Researcher: A glutamate juts from a helix of this bacterial urease, beside a leucine and facing an antibody Fv.

The target sequence is: MLALRSSCEHCNVPLSPESGEAMICSFECTFCITCVTELLKEVCPNCGGGFEKRPVRPKELLIKYPASTTVVHKPVAIVAHHKTIKA

The starting Fv is: VH: EVQLVQSGAEVKKPGASVKVSCKASGYTFTRFFLHWVRQAPGQGLEWIGGIKPYGGGAYYRRKFQGRVTMTADTSTSTVYMELSSLRSEDTAVYYCARLLPPYYPEENRGDYWGQGTLVTVSS VL: DVQVTQSPSSLSASVGDRVTITCRSSQSVSSISGYNRLSWYLHKPGKAPQLLIYDASKRASGVPDRFSGSGSGTDFTLTISSLQPEDFATYYCLQRYSGPLTFGQGTKVEIK

The two are predicted to dock like this:
Amino acid sequence: MLALRSSCEHCNVPLSPESGEAMICSFECTFCITCVTELLKEVCPNCGGGFEKRPVRPKELLIKYPASTTVVHKPVAIVAHHKTIKA
Amino acid sequence: EVQLVQSGAEVKKPGASVKVSCKASGYTFTRFFLHWVRQAPGQGLEWIGGIKPYGGGAYYRRKFQGRVTMTADTSTSTVYMELSSLRSEDTAVYYCARLLPPYYPEENRGDYWGQGTLVTVSS
Amino acid sequence: DVQVTQSPSSLSASVGDRVTITCRSSQSVSSISGYNRLSWYLHKPGKAPQLLIYDASKRASGVPDRFSGSGSGTDFTLTISSLQPEDFATYYCLQRYSGPLTFGQGTKVEIK
């Protein structure tokens, strides 16, 4: 079950369950689309994999299956991240 | 409507610092980068750096690293660019801009630019 | 860093002429998703730069259809199909794939 993390791991901007701006990797590391496209070059800094748009959970189901309240804020060292990405 | 309004023209001596402001309105300030671009007389456009307000950080062109600091005040939706150790070649018009992002959530497909701030560095 | 180089540095043309400007980057500016992160700008003295083309070939809102862009990877072209008097300006390409963002040196278009 997707955790639906509450914020971008890099910039900490809120990413509510209904947000269209949340991106996840295959391990559910969560970043906003701005950070993914403008800073991360579409590569997850934690696993090296790609990103997909996080699906929206229907509002009714959020009552029984709420989003995660855990904040993950681990700003990425962007220069180091870029060096690990082969051009 | 999206607007970027910059502070007024500045005249500085070599060795001084300048701090230019850019007040944003009409959009969610924390979700977009603001970039700084300058043009010196007779020269082309030059990107200085950009900042993602809130927690996204500031990123600078290498030639400005160590002389430029970009900050944001989310309570006033204002970005600041401070350039220190000014030289005559820093004389330019300085622009802030919200460049069209790769994923554009708004119907209008365009940039938004401030009106520009002339900084003159002379002895 | 990604360098971008424009040619020509300047040109003179008459109203109604077809104008072509090229931009070449030192490495590919294509994203993993296949978008070419190359934009074209028009700049007149005393005014802010104006976005014409984004993602190599897409026109920004309000830009006349006489402006078109093409290319992929490292080689890009801006075409003005029929030059108008208001098109007298300096044109810049901008790569947005990789920070630092880099502009080309500019192409000054003078109307005879």
């Amino acid at each position: 079950m997707l955790a639906l993390r509450s914020s971008c791991e890099h910039c900490n901007v809120p990413l509510s369950p209904e947000s269209g701006e949340a991106m996840i990797c295959s391990f559910e590391c969560t970043f906003c689309i701005t950070c993914v496209t403008e800073l991360l070059k579409e590569v997850c800094p934690n696993c090296g994999g790609g990103f997909e748009k996080r699906p929206v959970r229907p509002k009714e189901l959020l009552i029984k299956y709420p989003a995660s309240t855990t904040v993950v804020h681990k700003p990425v060292a962007i220069v180091a991240h870029h060096k690990t990405i082969k051009a | 409507e999206v607007q970027l309004v910059q502070s007024g023209a500045e005249v500085k001596k070599p060795g001084a610092s300048v701090k230019v402001s850019c007040k944003a309105s009409g959009y969610t300030f924390t979700r977009f980068f603001l970039h700084w671009v300058r043009q010196a007389p007779g020269q082309g456009l030059e990107w200085i750096g950009g900042i993602k307000p809130y927690g996204g950080g500031a990123y600078y062109r290498r030639k400005f690293q160590g002389r430029v600091t970009m900050t944001a005040d989310t309570s006033t939706s204002t970005v600041y660019m401070e350039l220190s150790s000014l030289r005559s070649e820093d004389t330019a018009v300085y622009y802030c801009a919200r460049l069209l992002p790769p994923y554009y959530p708004e119907e209008n497909r365009g940039d938004y630019w401030g009106q520009g701030t002339l900084v003159t560095v002379s002895s | 860093d990604v360098q971008v180089t424009q040619s020509p540095s300047s040109l003179s043309a008459s109203v109604g002429d077809r104008v072509t400007i090229t931009c070449r980057s030192s490495q590919s500016v294509s994203s993993i998703s296949g978008y070419n992160r190359l934009s074209w700008y028009l700049h007149k003295p005393g005014k802010a730069p104006q976005l014409l083309i984004y993602d190599a070939s897409k026109r920004a809102s309000g830009v006349p259809d006489r402006f078109s862009g093409s290319g992929s990877g490292t080689d890009f072209t801006l075409t003005i199909s029929s030059l108008q008097p208001e098109d007298f300006a300096t044109y810049y390409c901008l790569q947005r794939y990789s920070g630092p963002l880099t502009f080309g040196q500019g192409t000054k278009v003078e109307i005879k």

Modeller: All the structures and outcomes here are predictions, not measurements. Numbering runs sequentially along each chain. Antibody residues are marked heavy or light, and the rest, like that glutamate, E38, are the target's. Each variant builds on the best design so far, the incumbent, and is compared with it.

Researcher: What does heavy R31E + light I32G do?

Modeller: It is expected to reduce affinity sharply. Heavy R31, in CDR-H1, forms a salt bridge with target E21 and hydrogen bonds with P14 and T34, while light I32, in CDR-L1, rests against E42. The variant cannot be placed reliably, and either change could be responsible.

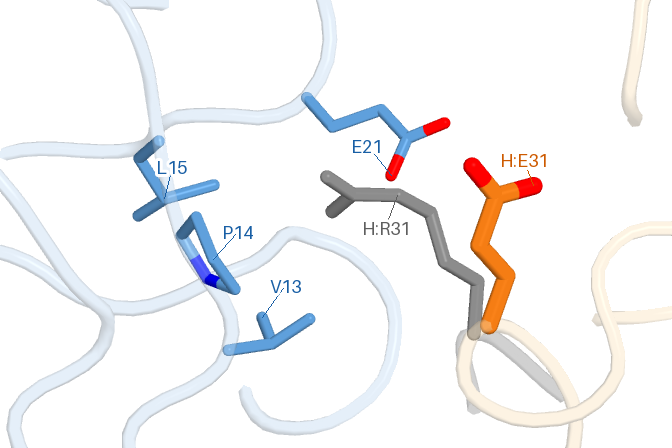
Heavy R31E is overlaid on the earlier pose near target V13, P14, L15 and E21, with the old side chain gray, the new orange and the target blue. Throughout, dashed lines are the polar contacts of just the one model drawn; only those that persist from model to model count as bonds in the text.

Researcher: And heavy R31E alone?

Modeller: This too is expected to reduce affinity sharply, again with no dependable pose, so the heavy change suffices. Glutamate probably turns attraction to target E21 into repulsion.

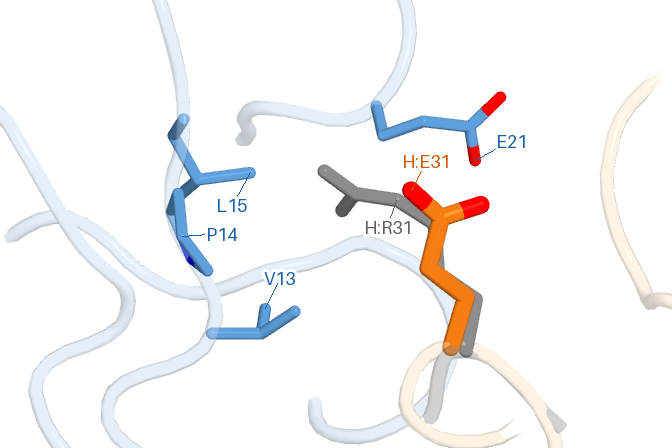
Heavy R31E is shown with target V13, P14, L15 and E21.

Researcher: What about heavy F33I, in the same loop?

Modeller: Predicted affinity is about level, so the incumbent stays. Isoleucine keeps the ring's contacts with target E38 and L39 but loses T34. New CDR-H2 contacts with C11 and H73 may offset that and heavy Y59's lost hydrogen bond to H10.

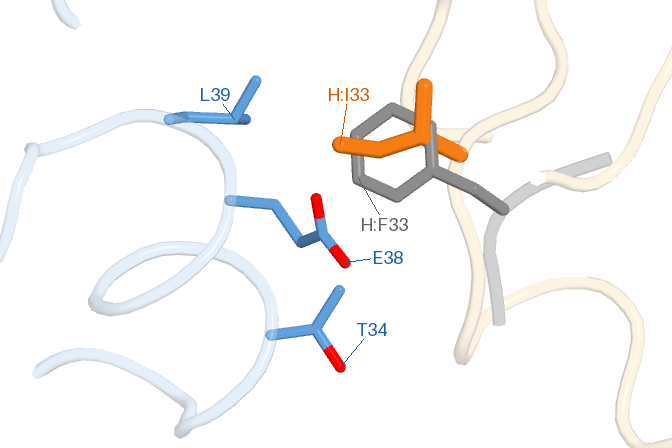
Heavy F33I is shown with target T34, E38 and L39.

Researcher: How does light S98I fare in CDR-L3?

Modeller: It is expected to enhance affinity, and becomes the incumbent. Serine's hydrogen bond to target K41 gives way to packing against H82 and I85, which probably buries more nonpolar surface. Light R96 also gains a backbone hydrogen bond with K41, and heavy Y103 bonds to T34.

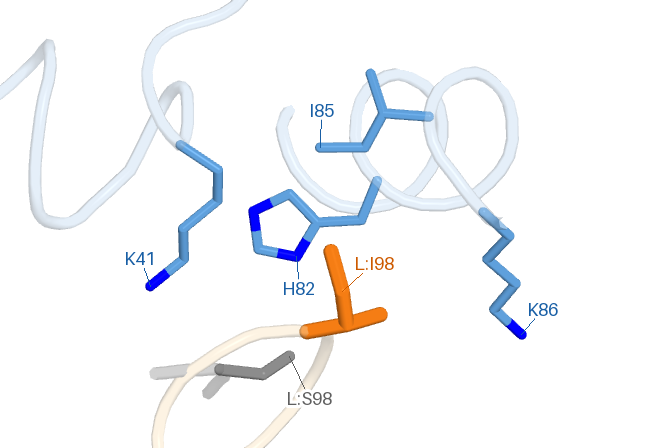
Light S98I is shown with target K41, H82, I85 and K86.

Researcher: And heavy A58T, in CDR-H2?

Modeller: A large reduction in affinity is expected. Neither residue holds a contact with the target, yet heavy Y103 loses T34 and T37, suggesting an indirect effect.

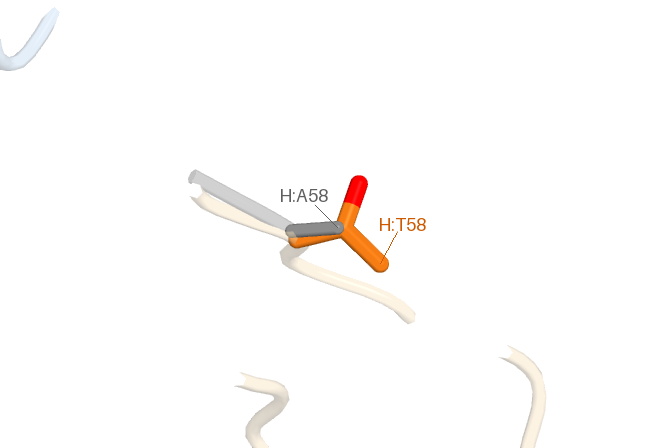
Heavy A58T is shown with no target residue nearby.

Researcher: What about heavy N108D, in CDR-H3?

Modeller: That is expected to reduce affinity. It adds a negative charge, but neither side chain steadily touches the target, so contacts leave the result unexplained.

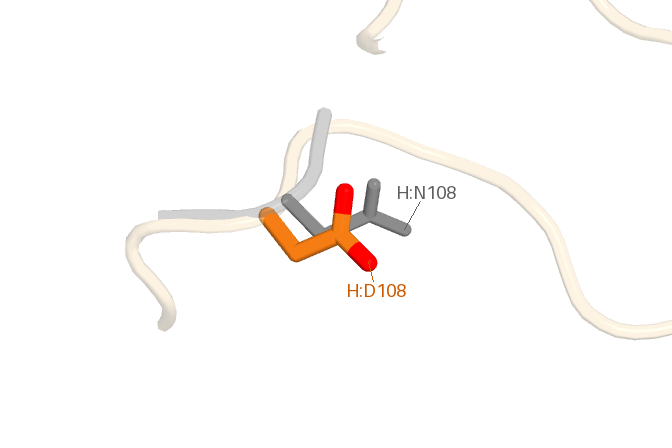
Heavy N108D is shown with no target residue nearby.

Researcher: What comes of heavy P101S + light S30T?

Modeller: The pair is expected to reduce affinity greatly. Heavy 101 goes from grazing target E38 to grazing T37, and light 30 makes no lasting contact either way. Heavy Y104 gains target I33 and T34, but heavy P102 loses T37 and E38, and heavy Y103 its bond to T34. Removing proline may loosen CDR-H3, though neither change is isolated.

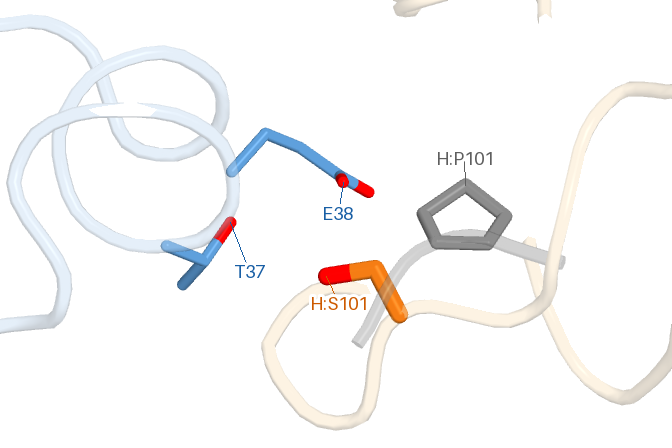
Heavy P101S is shown with target T37 and E38.

Researcher: And heavy F33I + heavy K52L + heavy P101S + light R96D?

Modeller: Together they are expected to enhance affinity, and all four carry forward. Heavy I33 retains only target L39, while heavy 52, now leucine, moves from T34 and C35 to C11. Light 96 gives up its salt bridge to E38 but keeps its backbone bond to K41. Heavy S101 now hydrogen-bonds to E38, heavy Y103 to E42 and heavy Y104 to T37. Serine's hydroxyl may replace arginine as E38's partner, but the credit belongs to the set.

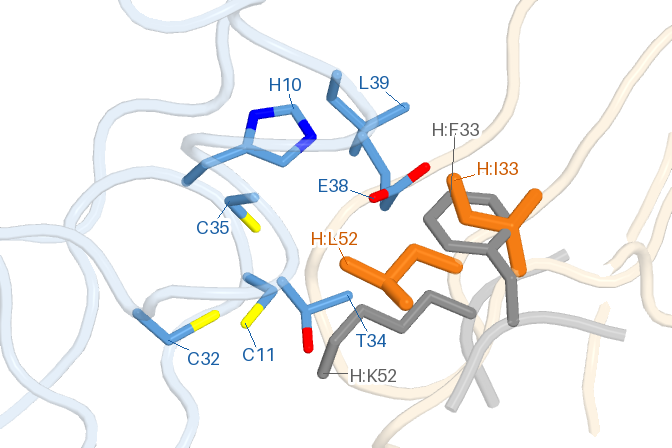
Heavy K52L + heavy F33I is shown with target C11, T34, C35, E38 and L39.

Researcher: What about heavy Y104Q + light G99Q?

Modeller: Affinity is expected to stay much the same, and the incumbent stands. Heavy 104 loses target I33 and T37, while light 99 keeps its backbone bond to H82 and adds packing there. The loss and gain may cancel.

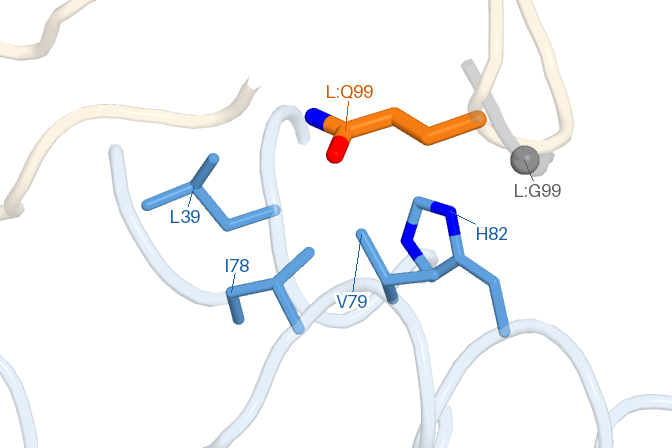
Light G99Q is shown with target L39, I78, V79 and H82.

Researcher: How about heavy I33H + light Y97H?

Modeller: Expected affinity is greatly reduced. Heavy 33 touches target E38 as well as L39, but light 97 stops packing against K41, keeping only its backbone bond, and heavy Y104 loses its bond to T37. Polar histidine may be a poorer cover for leucine or for lysine's hydrocarbon stem.

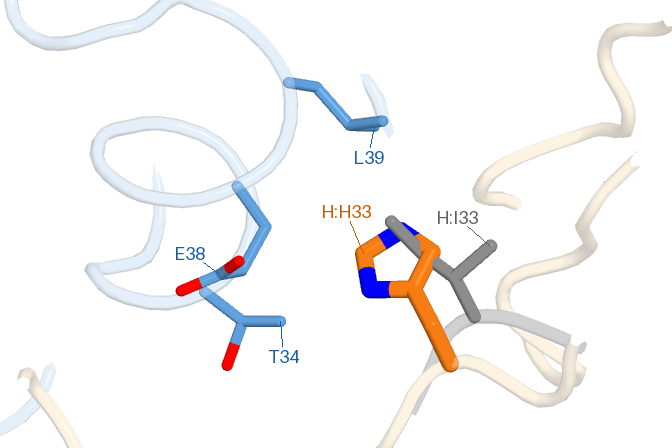
Heavy I33H is shown with target T34, E38 and L39.

Researcher: And heavy G57S + heavy A58T?

Modeller: This variant is expected to enhance affinity and takes over as incumbent. Where glycine has no stable contact, heavy S57 lies against target H10 and hydrogen-bonds to it, replacing a backbone bond from heavy G56. Heavy Y54 gains C11, while heavy T58 still holds nothing. Serine is the plausible contributor, given threonine's earlier result, but the background differs and serine never appears alone.

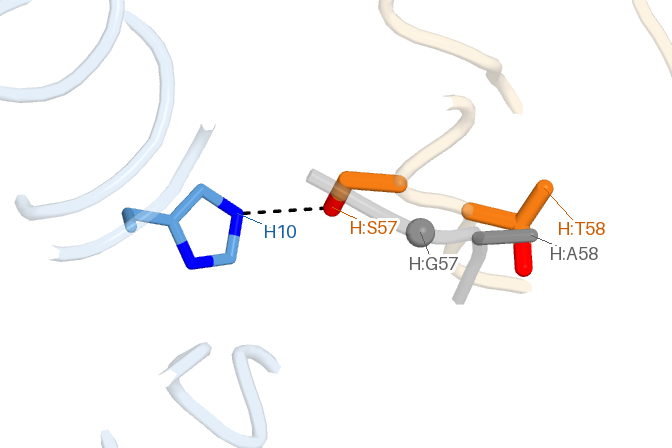
Heavy G57S + heavy A58T is shown with target H10.

Researcher: What does heavy R31N do?

Modeller: It is expected to reduce affinity steeply. The incumbent's arginine lies against target V13 and bonds to T34 through its backbone; with asparagine, no credible pose emerges. Since the E21 salt bridge is already absent, arginine's reach probably matters beyond its charge.

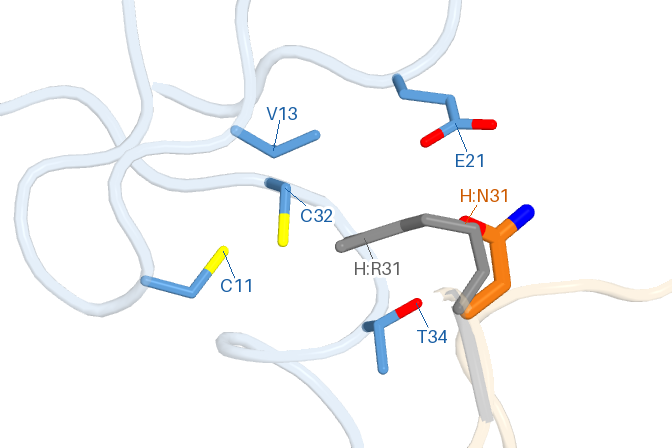
Heavy R31N is overlaid on the earlier pose near target V13, E21 and T34.

Researcher: And heavy R31Y + heavy S57L?

Modeller: Reduced affinity is the prediction. Tyrosine preserves the contacts with target V13 and T34. Leucine touches H10, C11 and P75 but cannot supply serine's hydrogen bond. Heavy Y59 also loses I78, and light D96 comes near the like-charged E38. Any of these could contribute.

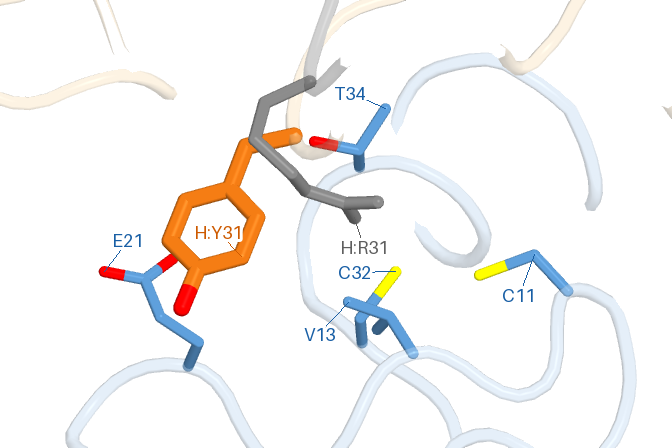
Heavy R31Y is shown with target V13, E21 and T34.

Researcher: What about heavy R31Y + light I32G?

Modeller: These are expected to reduce affinity greatly. The pose shifts, tyrosine keeps the backbone bond to target T34 but misses V13, and heavy Y59 loses I78. Light 32 gives up its packing and backbone bond with E42, now merely brushing it. Isoleucine's bulk may help seat the antibody.

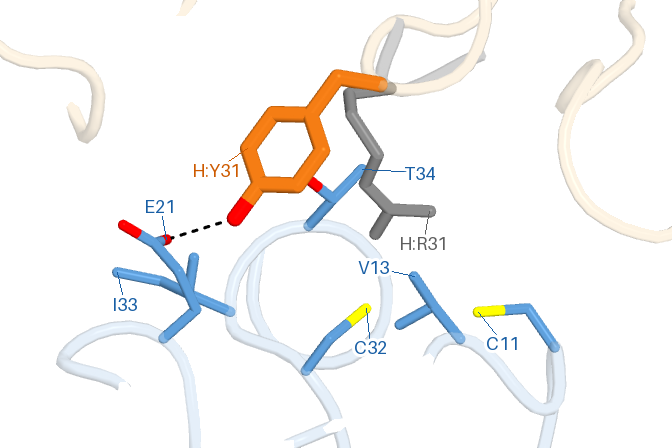
Heavy R31Y is shown with target V13, I33 and T34.

Researcher: And heavy R31D + heavy S101Y + light D96R + light G99L?

Modeller: A steep reduction in affinity is expected. In the incumbent these positions engage target V13, T34, E38, K41 and H82, but the variant has no trustworthy pose to compare. Aspartate fits the pattern of glutamate and asparagine at heavy 31, though it cannot be singled out.

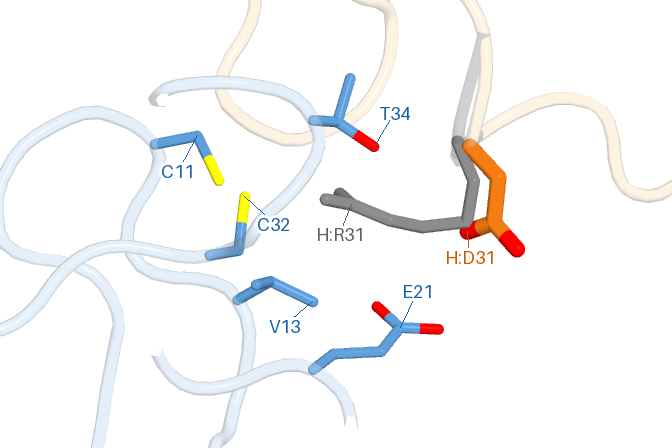
Heavy R31D is overlaid on the earlier pose near target V13, E21 and T34.

Researcher: How does light I98Q fare?

Modeller: It is expected to reduce affinity sharply. Isoleucine here sits against target K41 and I85, whereas glutamine reaches only H82, and light Y97 loses its backbone bond to K41. As with serine, a polar side chain seems less suited to this patch.

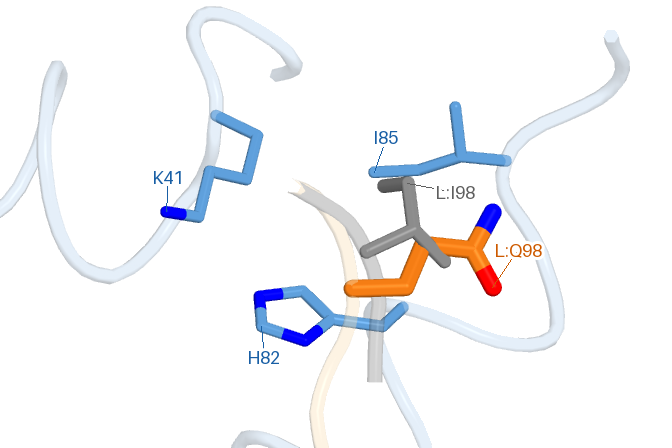
Light I98Q is shown with target K41, H82 and I85.

Researcher: Which design comes out best overall?

Modeller: The one carrying heavy F33I + K52L + G57S + A58T + P101S and light R96D + S98I, which together are expected to enhance affinity greatly over the start. Its interface is predicted with confidence.

Its sequence is: VH: EVQLVQSGAEVKKPGASVKVSCKASGYTFTRFILHWVRQAPGQGLEWIGGILPYGGSTYYRRKFQGRVTMTADTSTSTVYMELSSLRSEDTAVYYCARLLSPYYPEENRGDYWGQGTLVTVSS VL: DVQVTQSPSSLSASVGDRVTITCRSSQSVSSISGYNRLSWYLHKPGKAPQLLIYDASKRASGVPDRFSGSGSGTDFTLTISSLQPEDFATYYCLQDYIGPLTFGQGTKVEIK

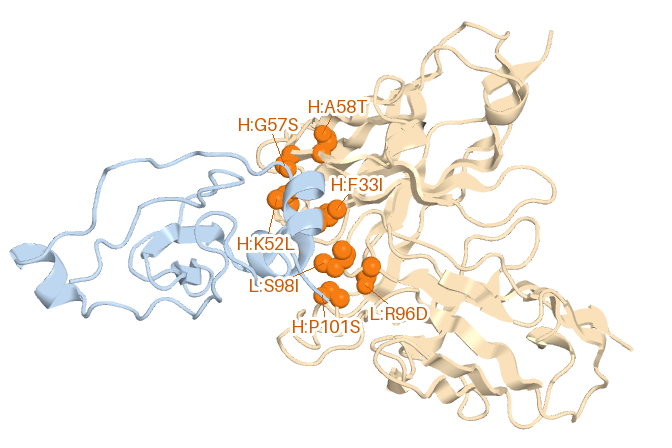
The final complex shows the target pale blue, the antibody pale orange and the changed side chains as orange spheres.

Researcher: What does this target want from a binder?

Modeller: The predictions favor a long arginine at heavy 31 against target V13, and nonpolar isoleucine at light 98 against K41 and I85. Within combinations, they favor small hydroxyl side chains at heavy 57 and 101 for H10 and E38, and aliphatic ones at heavy 33 and 52 for L39 and C11. Light R37 pairs with E38, light I32 and S33 hold E42, and tyrosines at heavy 54, 59, 103 and 104 and light 97 supply broad packing.

They disfavor acidic or short polar residues at heavy 31 and polar ones at light 98. Context matters too: heavy A58T and heavy P101S each appear in both losing and winning variants, so neither should be assumed to help alone.